The target was a DinB-like domain-containing protein from Planctomycetia.

Target sequence: MKAIDTLRTALAFSDMGMKHLSEMSDAPLLRPGPWGGNHAMWIAGHLTVVEGRLQQILHGIPNPVKDWKPLFDWGSEPVDDPAAYPPYEEVVAKFKELREQTHAFLNDVGEEGLDQPTKCQPPGFGGFETAGSAILIVACHATGHLGGLTVVRAAAGKQRLFVPSRELRDF

Starting minibinder sequence: NREIDELREKVKKATSSEELEKIFFQIFDFALKAYKQGIFDDDPELQKQLISLLVQFLKKVKEVDKQ

Computed backbone of the complex, before any changes:
């Protein structure tokens, strides 16, 4: 197994969440339970801000969605007022757009480019020093948040994320 | 964290791409479950342990590929 195949698999696994996020368009601010928790809007925006930060890490550009940071970055809290947020479909579409740029970067640099140094690193975190490790960490983080998404989807009565063999059987 | 420590040992001992493919899905399944359960919410050191495991894993993939 080559390292680039690992990264492509990691991205593809977290890409499955785009469909599952899109299915929340009828209830994007529904909380996962009475304790509160992250709604689908916050999850979609958080994945978008983190994917935008990955473009900053890989290319040395400002985060393309830096203006969304107060709404969605680490340390932010989901709010219940729909007027606080951009349209849900816009947030999901931006995540897809930025993830395509991550795929394009990976295809451009190939196996040989995975050890190249990043242009910058988030303060206080190790592991973002090479392009390959930065992509793997972000892909794993995105997959992790799909776990939280399963709870809010269940609250909305949606089909379970990662139901074994059922989705594979229909493929 | 006990699960992360077990995964580190599996990564250290892995000698084939088939083993690493299985470990990859175990790491990602752990991440999905941990976020679902909110285990990382008040434990930033646990997040750093997962990041360190991912770096170790990718290094091991490259080592095994060169053999």
């Amino acid at each position: 197994m080559k390292a680039i195949d690992t990264l492509r698999t990691a991205l593809a696994f977290s890409d499955m969440g785009m469909k599952h996020l899109s299915e929340m368009s009828d209830a994007p601010l529904l909380r996962p339970g009475p304790w509160g928790g992250n709604h689908a809007m916050w999850i979609a925006g958080h994945l978008t801000v983190v994917e935008g930060r990955l473009q900053q890490i890989l290319h040395g550009i400002p985060n393309p969605v830096k203006d969304w940071k107060p709404l969605f970055d680490w340390g932010s809290e989901p709010v219940d007022d729909p007027a606080a947020y951009p349209p849900y479909e816009e947030v999901v579409a931006k995540f897809k757009e930025l993830r395509e740029q991550t795929h394009a970067f990976l295809n451009d640099v190939g196996e040989e480019g995975l050890d190249q140094p990043t242009k910058c690193q988030p303060p206080g975190f190790g592991g973002f020093e090479t392009a390959g490790s930065a992509i793997l960490i972000v892909a794993c983080h995105a997959t992790g948040h799909l776990g939280g998404l399963t709870v809010v989807r269940a609250a909305a009565g949606k089909q379970r994320l990662f139901v074994p063999s059922r989705e594979l059987r229909d493929f | 964290n006990r699960e992360i420590d077990e995964l580190r040992e599996k990564v250290k001992k892995a000698t084939s791409s088939e083993e690493l493919e299985k470990i990859f899905f175990q790491i990602f399944d752990f991440a999905l479950k941990a976020y679902k359960q909110g285990i990382f919410d008040d434990d930033p050191e646990l997040q750093k342990q997962l990041i360190s495991l991912l770096v170790q894993f990718l290094k091991k993939v490259k080592e095994v590929d060169k053999q």

All effects on binding, like the structures behind them, were computed, and none of these binders was made or tested.

The first design put aspartate in place of Ser17, in the binder's second helix, and was predicted to bind better. Both residues hydrogen-bonded to the backbone of target Met1, but binder Leu20 now also rested against that methionine. A negative charge may have suited the amino terminus of the modelled target chain. This design became the template for further mutations.

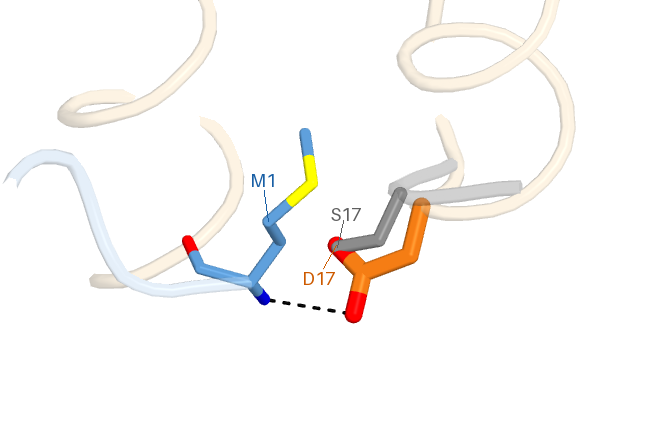
Aspartate in place of Ser17 beside target Met1, with the old side chain gray, the new one orange and the target blue. Only one of the repeated predictions is pictured each time, with dashes for its possible hydrogen bonds; the description keeps to bonds found in a majority of the models.

With threonine in place of Ser16 and alanine in place of Asp65, computed binding went down. Loop position 16 made no lasting target contact with either residue. Ala65 gave up a salt bridge to target Lys2, which probably outweighed any relief from repulsion by target Glu111.

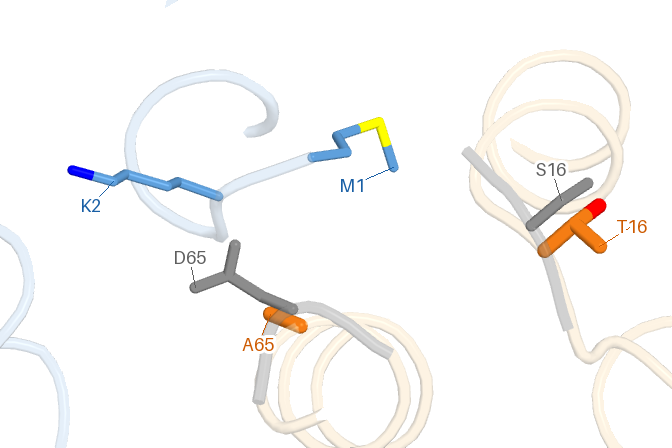
Alanine in place of Asp65 and threonine in place of Ser16, with target Met1 and Lys2.

Tyrosine in place of Phe28, with glutamate in place of Leu54, gave a much poorer predicted binder. Tyr28 gained a hydrogen bond to the backbone of target Cys140 but lost contact with target Leu136. Glu54 lay against target Leu136, Ile137 and Cys140, where burying a charge was probably costly, although the two mutations were not separated.

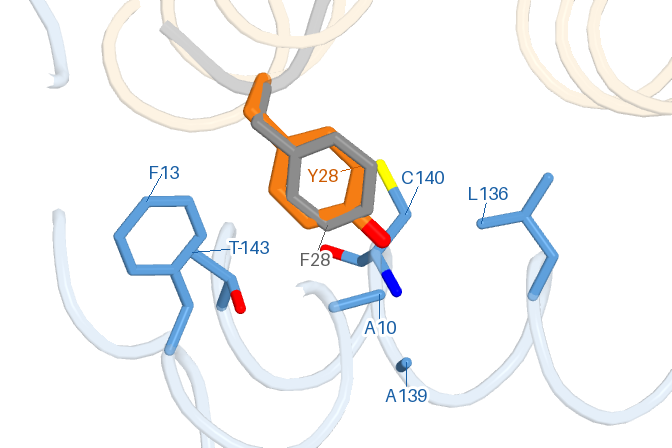
Tyrosine in place of Phe28, near target Phe13, Leu136 and Cys140.

A design with arginine in place of Asp17 and valine in place of Gln47 was predicted to bind far worse. Target Met1 lost both its hydrogen bond to binder position 17 and its contact with binder Leu20, while position 47 remained marginal. This was consistent with a preference for a short hydrogen-bond acceptor at position 17.

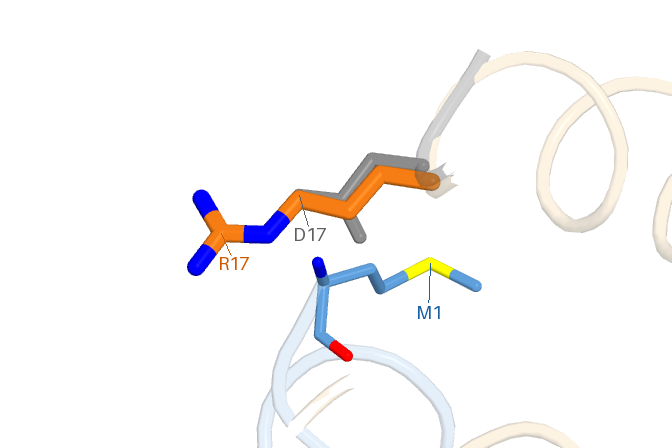
Arginine in place of Asp17, beside target Met1.

Leucine in place of Phe28 and valine in place of Ile51 were together expected to hurt binding greatly. Phe28 had spanned target Ala10, Phe13, Leu136, Ala139, Cys140 and Thr143, whereas leucine kept only Thr143. Val51 still met target Phe125 and Ile137, so poorer filling at position 28 seemed the likelier cause.

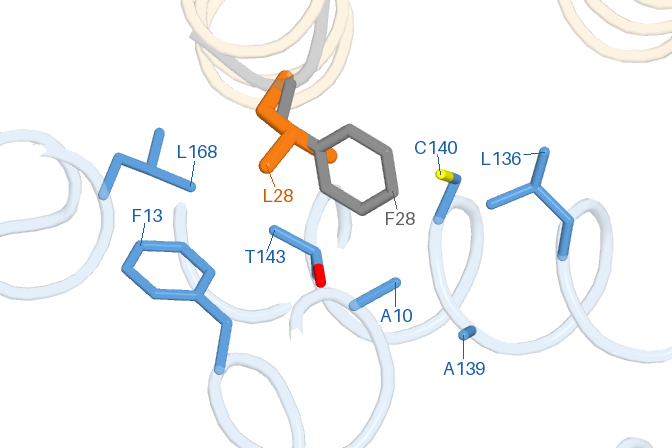
Leucine in place of Phe28, with target Ala10, Phe13, Cys140 and Thr143.

Alanine in place of Leu58, in the third helix, was predicted to be strongly deleterious. Leucine had nestled among target Ala3, Gly132, Ser133 and Leu136. No reliable complex was obtained for the mutant, but a methyl group was presumably too small to fill that space.

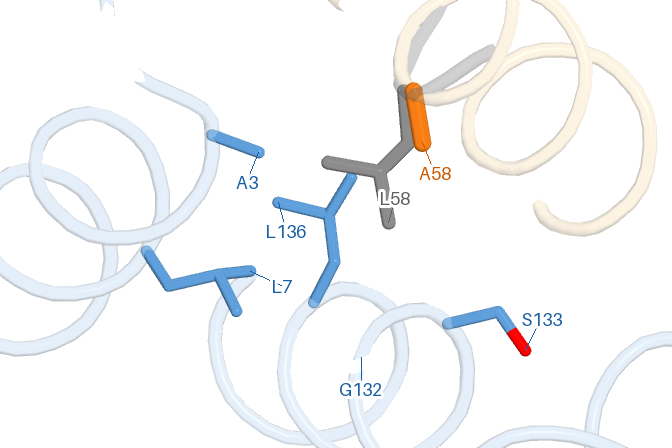
Alanine in place of Leu58, overlaid on the template's pose near target Ala3, Gly132, Ser133 and Leu136.

Computed binding fell sharply with isoleucine in place of Asp17 and methionine in place of Gln47. The binder's placement was uncertain, leaving the new contacts unknown. In the template, Gln47 only grazed target Trp74, so the loss of a polar partner for target Met1 was a plausible explanation.

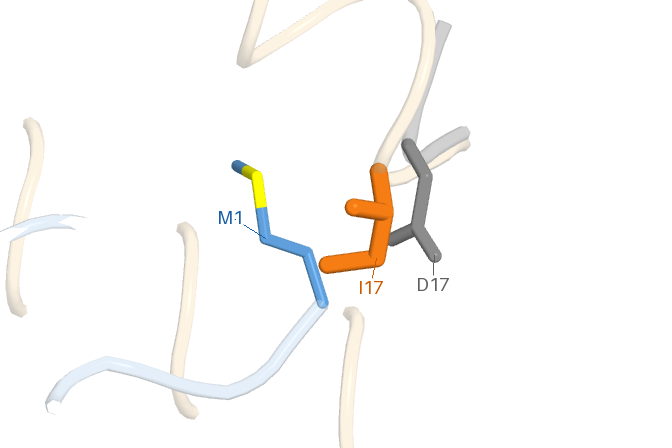
Isoleucine in place of Asp17, superimposed on the template's pose beside target Met1.

The next design carried leucine in place of Tyr35 and phenylalanine in place of Lys62, and was a far poorer predicted binder. Tyr35 had covered target Gly144 and His145, and Lys62 had formed a salt bridge with target Asp115 that phenylalanine could not supply. Either mutation may have mattered, as no dependable binding mode emerged.

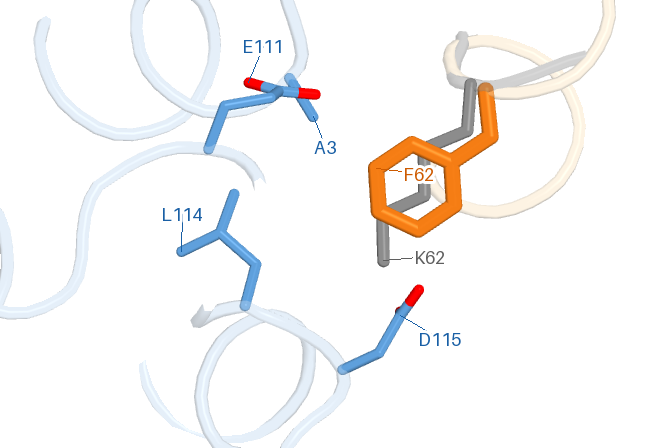
Phenylalanine in place of Lys62, laid onto the template's pose near target Ala3, Glu111 and Asp115.

Phenylalanine in place of Leu54 was expected to hurt binding severely. Leucine had fitted against target Leu136, Ile137 and Cys140, and the mutant could not be positioned with confidence. Hydrophobicity alone thus appeared insufficient, perhaps because the site also required leucine's size and shape.

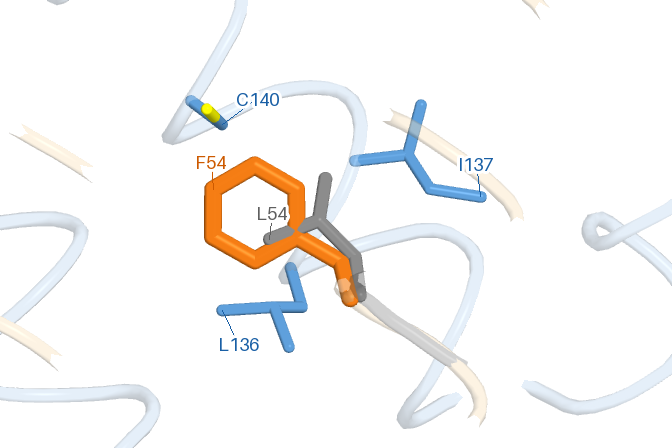
Phenylalanine in place of Leu54, overlaid on the template's pose with target Leu136, Ile137 and Cys140.

With glutamate in place of Phe28 as its only mutation, the binder was predicted to bind much worse. Glu28 touched target Phe13 and hydrogen-bonded to target Thr143, but no longer reached the target's Ala10, Leu136, Ala139 or Cys140. The polar interaction apparently could not compensate for leaving this largely nonpolar patch uncovered.

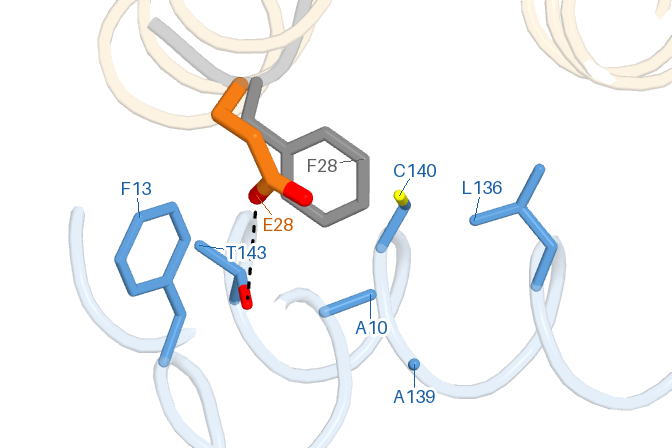
Glutamate in place of Phe28, with target Ala10, Phe13, Leu136 and Thr143.

Combining threonine in place of Phe28 with serine in place of Lys36 sent computed binding far down. Thr28 merely brushed target Phe13 and Thr143, while Ser36 retained target Gly147 but lost target Val151. Both shorter side chains covered less surface, and both may have contributed.

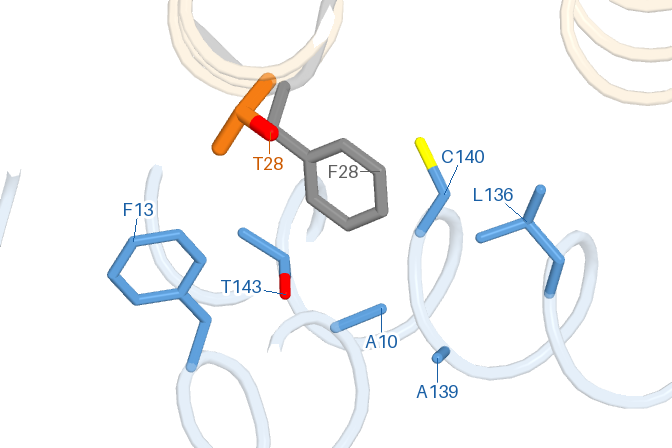
Threonine in place of Phe28, near target Phe13, Cys140 and Thr143.

Methionine in place of Leu20, paired with phenylalanine in place of Leu50, was predicted to be highly deleterious. Met20 scarcely reached target Met1. Phe50 made fuller contact with target Cys140, but binder Phe28 lost target Ala139 and binder Leu54 lost target Leu136, suggesting that the added bulk disturbed neighboring packing.

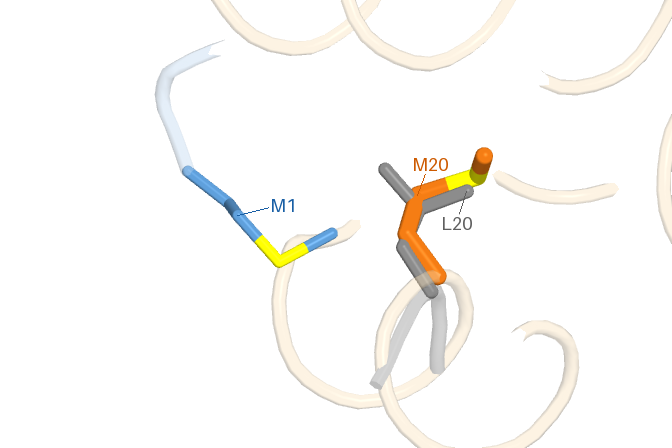
Methionine in place of Leu20, beside target Met1.

Lysine in place of Glu21 and glutamine in place of Leu32 gave a better predicted binder. Lys21 lay against target Met1, which glutamate had hardly touched. Gln32 kept target Gly147 and added target Thr143, although binder Phe28 lost target Ala139. Lysine's long aliphatic stem may have suited methionine, and glutamine the partly polar threonine, but neither mutation was examined alone. Both joined Asp17 in the new template.

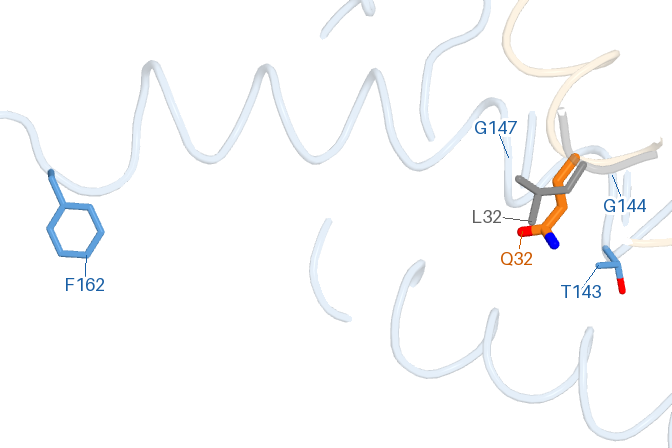
Glutamine in place of Leu32, with target Thr143, Gly144, Gly147 and Phe162.

Relative to this template, leucine in place of Phe28 with isoleucine in place of Gln32 was predicted to bind worse. Leu28 lost target Ala10, Phe13 and Leu136, and Ile32 lost target Gly147. Binder Phe24 exchanged target Phe13 for Leu136 and Cys140, perhaps partly filling the vacated space.

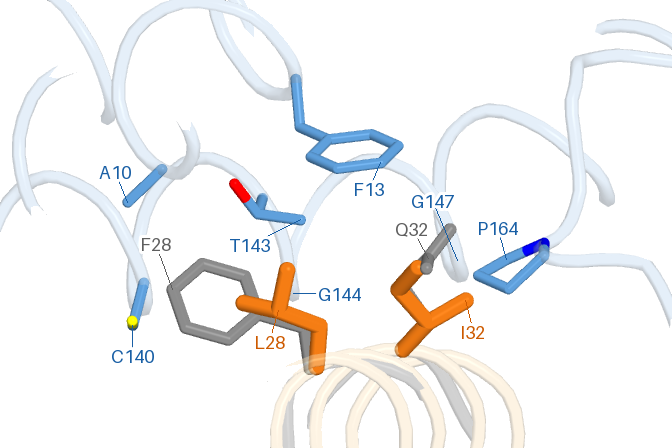
Leucine in place of Phe28 and isoleucine in place of Gln32, near target Phe13, Cys140, Thr143 and Gly147.

Computed binding dropped steeply with lysine in place of Phe24 and threonine in place of Asp65. The mutations removed a ring that had covered target Thr6, Thr9, Ala10 and Phe13, and the charge that had paired with target Lys2. Both losses plausibly mattered, but the modelled complex was too uncertain to interpret.

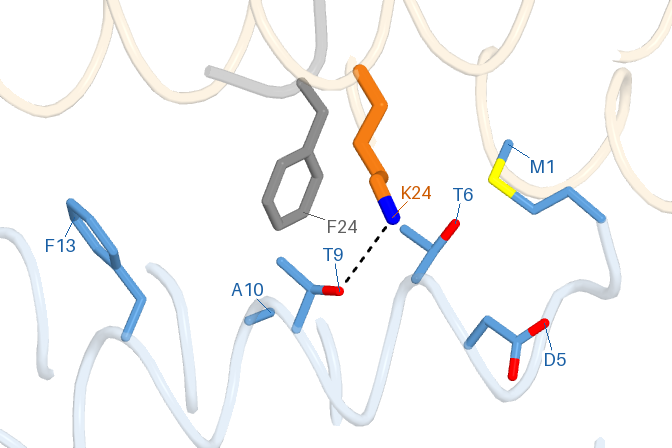
Lysine in place of Phe24, superimposed on the template's pose with target Thr6, Thr9, Ala10 and Phe13.

Serine in place of Phe24, together with threonine in place of Tyr35, was expected to hurt binding. Ser24 had no persistent target contact. Thr35 preserved the contacts with target Gly144 and His145 and added a hydrogen bond to the glycine's backbone, making the missing ring at position 24 the more likely cause.

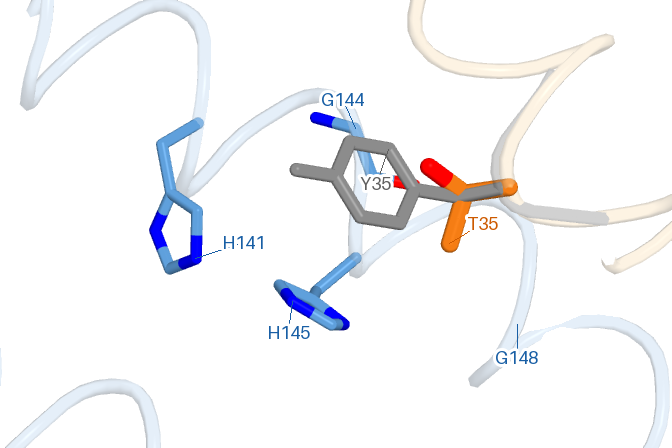
Threonine in place of Tyr35, with target His141, Gly144, His145 and Gly148.

The best design overall carried aspartate in place of Ser17, lysine in place of Glu21 and glutamine in place of Leu32. It was predicted to bind far better than the starting minibinder, and its interface was modelled with confidence.

Final sequence: NREIDELREKVKKATSDEELKKIFFQIFDFAQKAYKQGIFDDDPELQKQLISLLVQFLKKVKEVDKQ

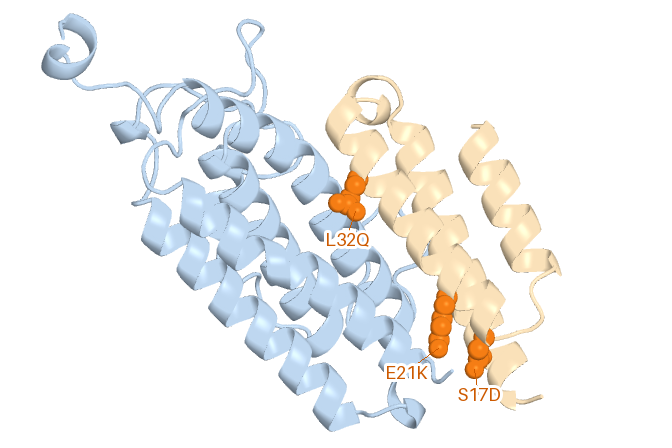
The final complex, with the target pale blue, the binder pale orange and the mutated side chains as orange spheres.

Overall, the predictions favored a closely fitted hydrophobic center on the binder's second and third helices. Single mutations supported phenylalanine at position 28, between target Phe13 and Cys140, and leucines at 54 and 58, around target Leu136. Paired mutations suggested keeping an aromatic ring at 24. At the edges, the predictions favored aspartate at 17 beside target Met1, and lysine at 21 together with glutamine at 32. Less directly, they supported retaining binder Lys62 and Asp65 opposite target Asp115 and Lys2. Changes to avoid included charged or smaller residues in the center, extra bulk at 54, and probably arginine or isoleucine at 17. New hydrogen bonds did not rescue computed binding in designs that gave up nonpolar packing.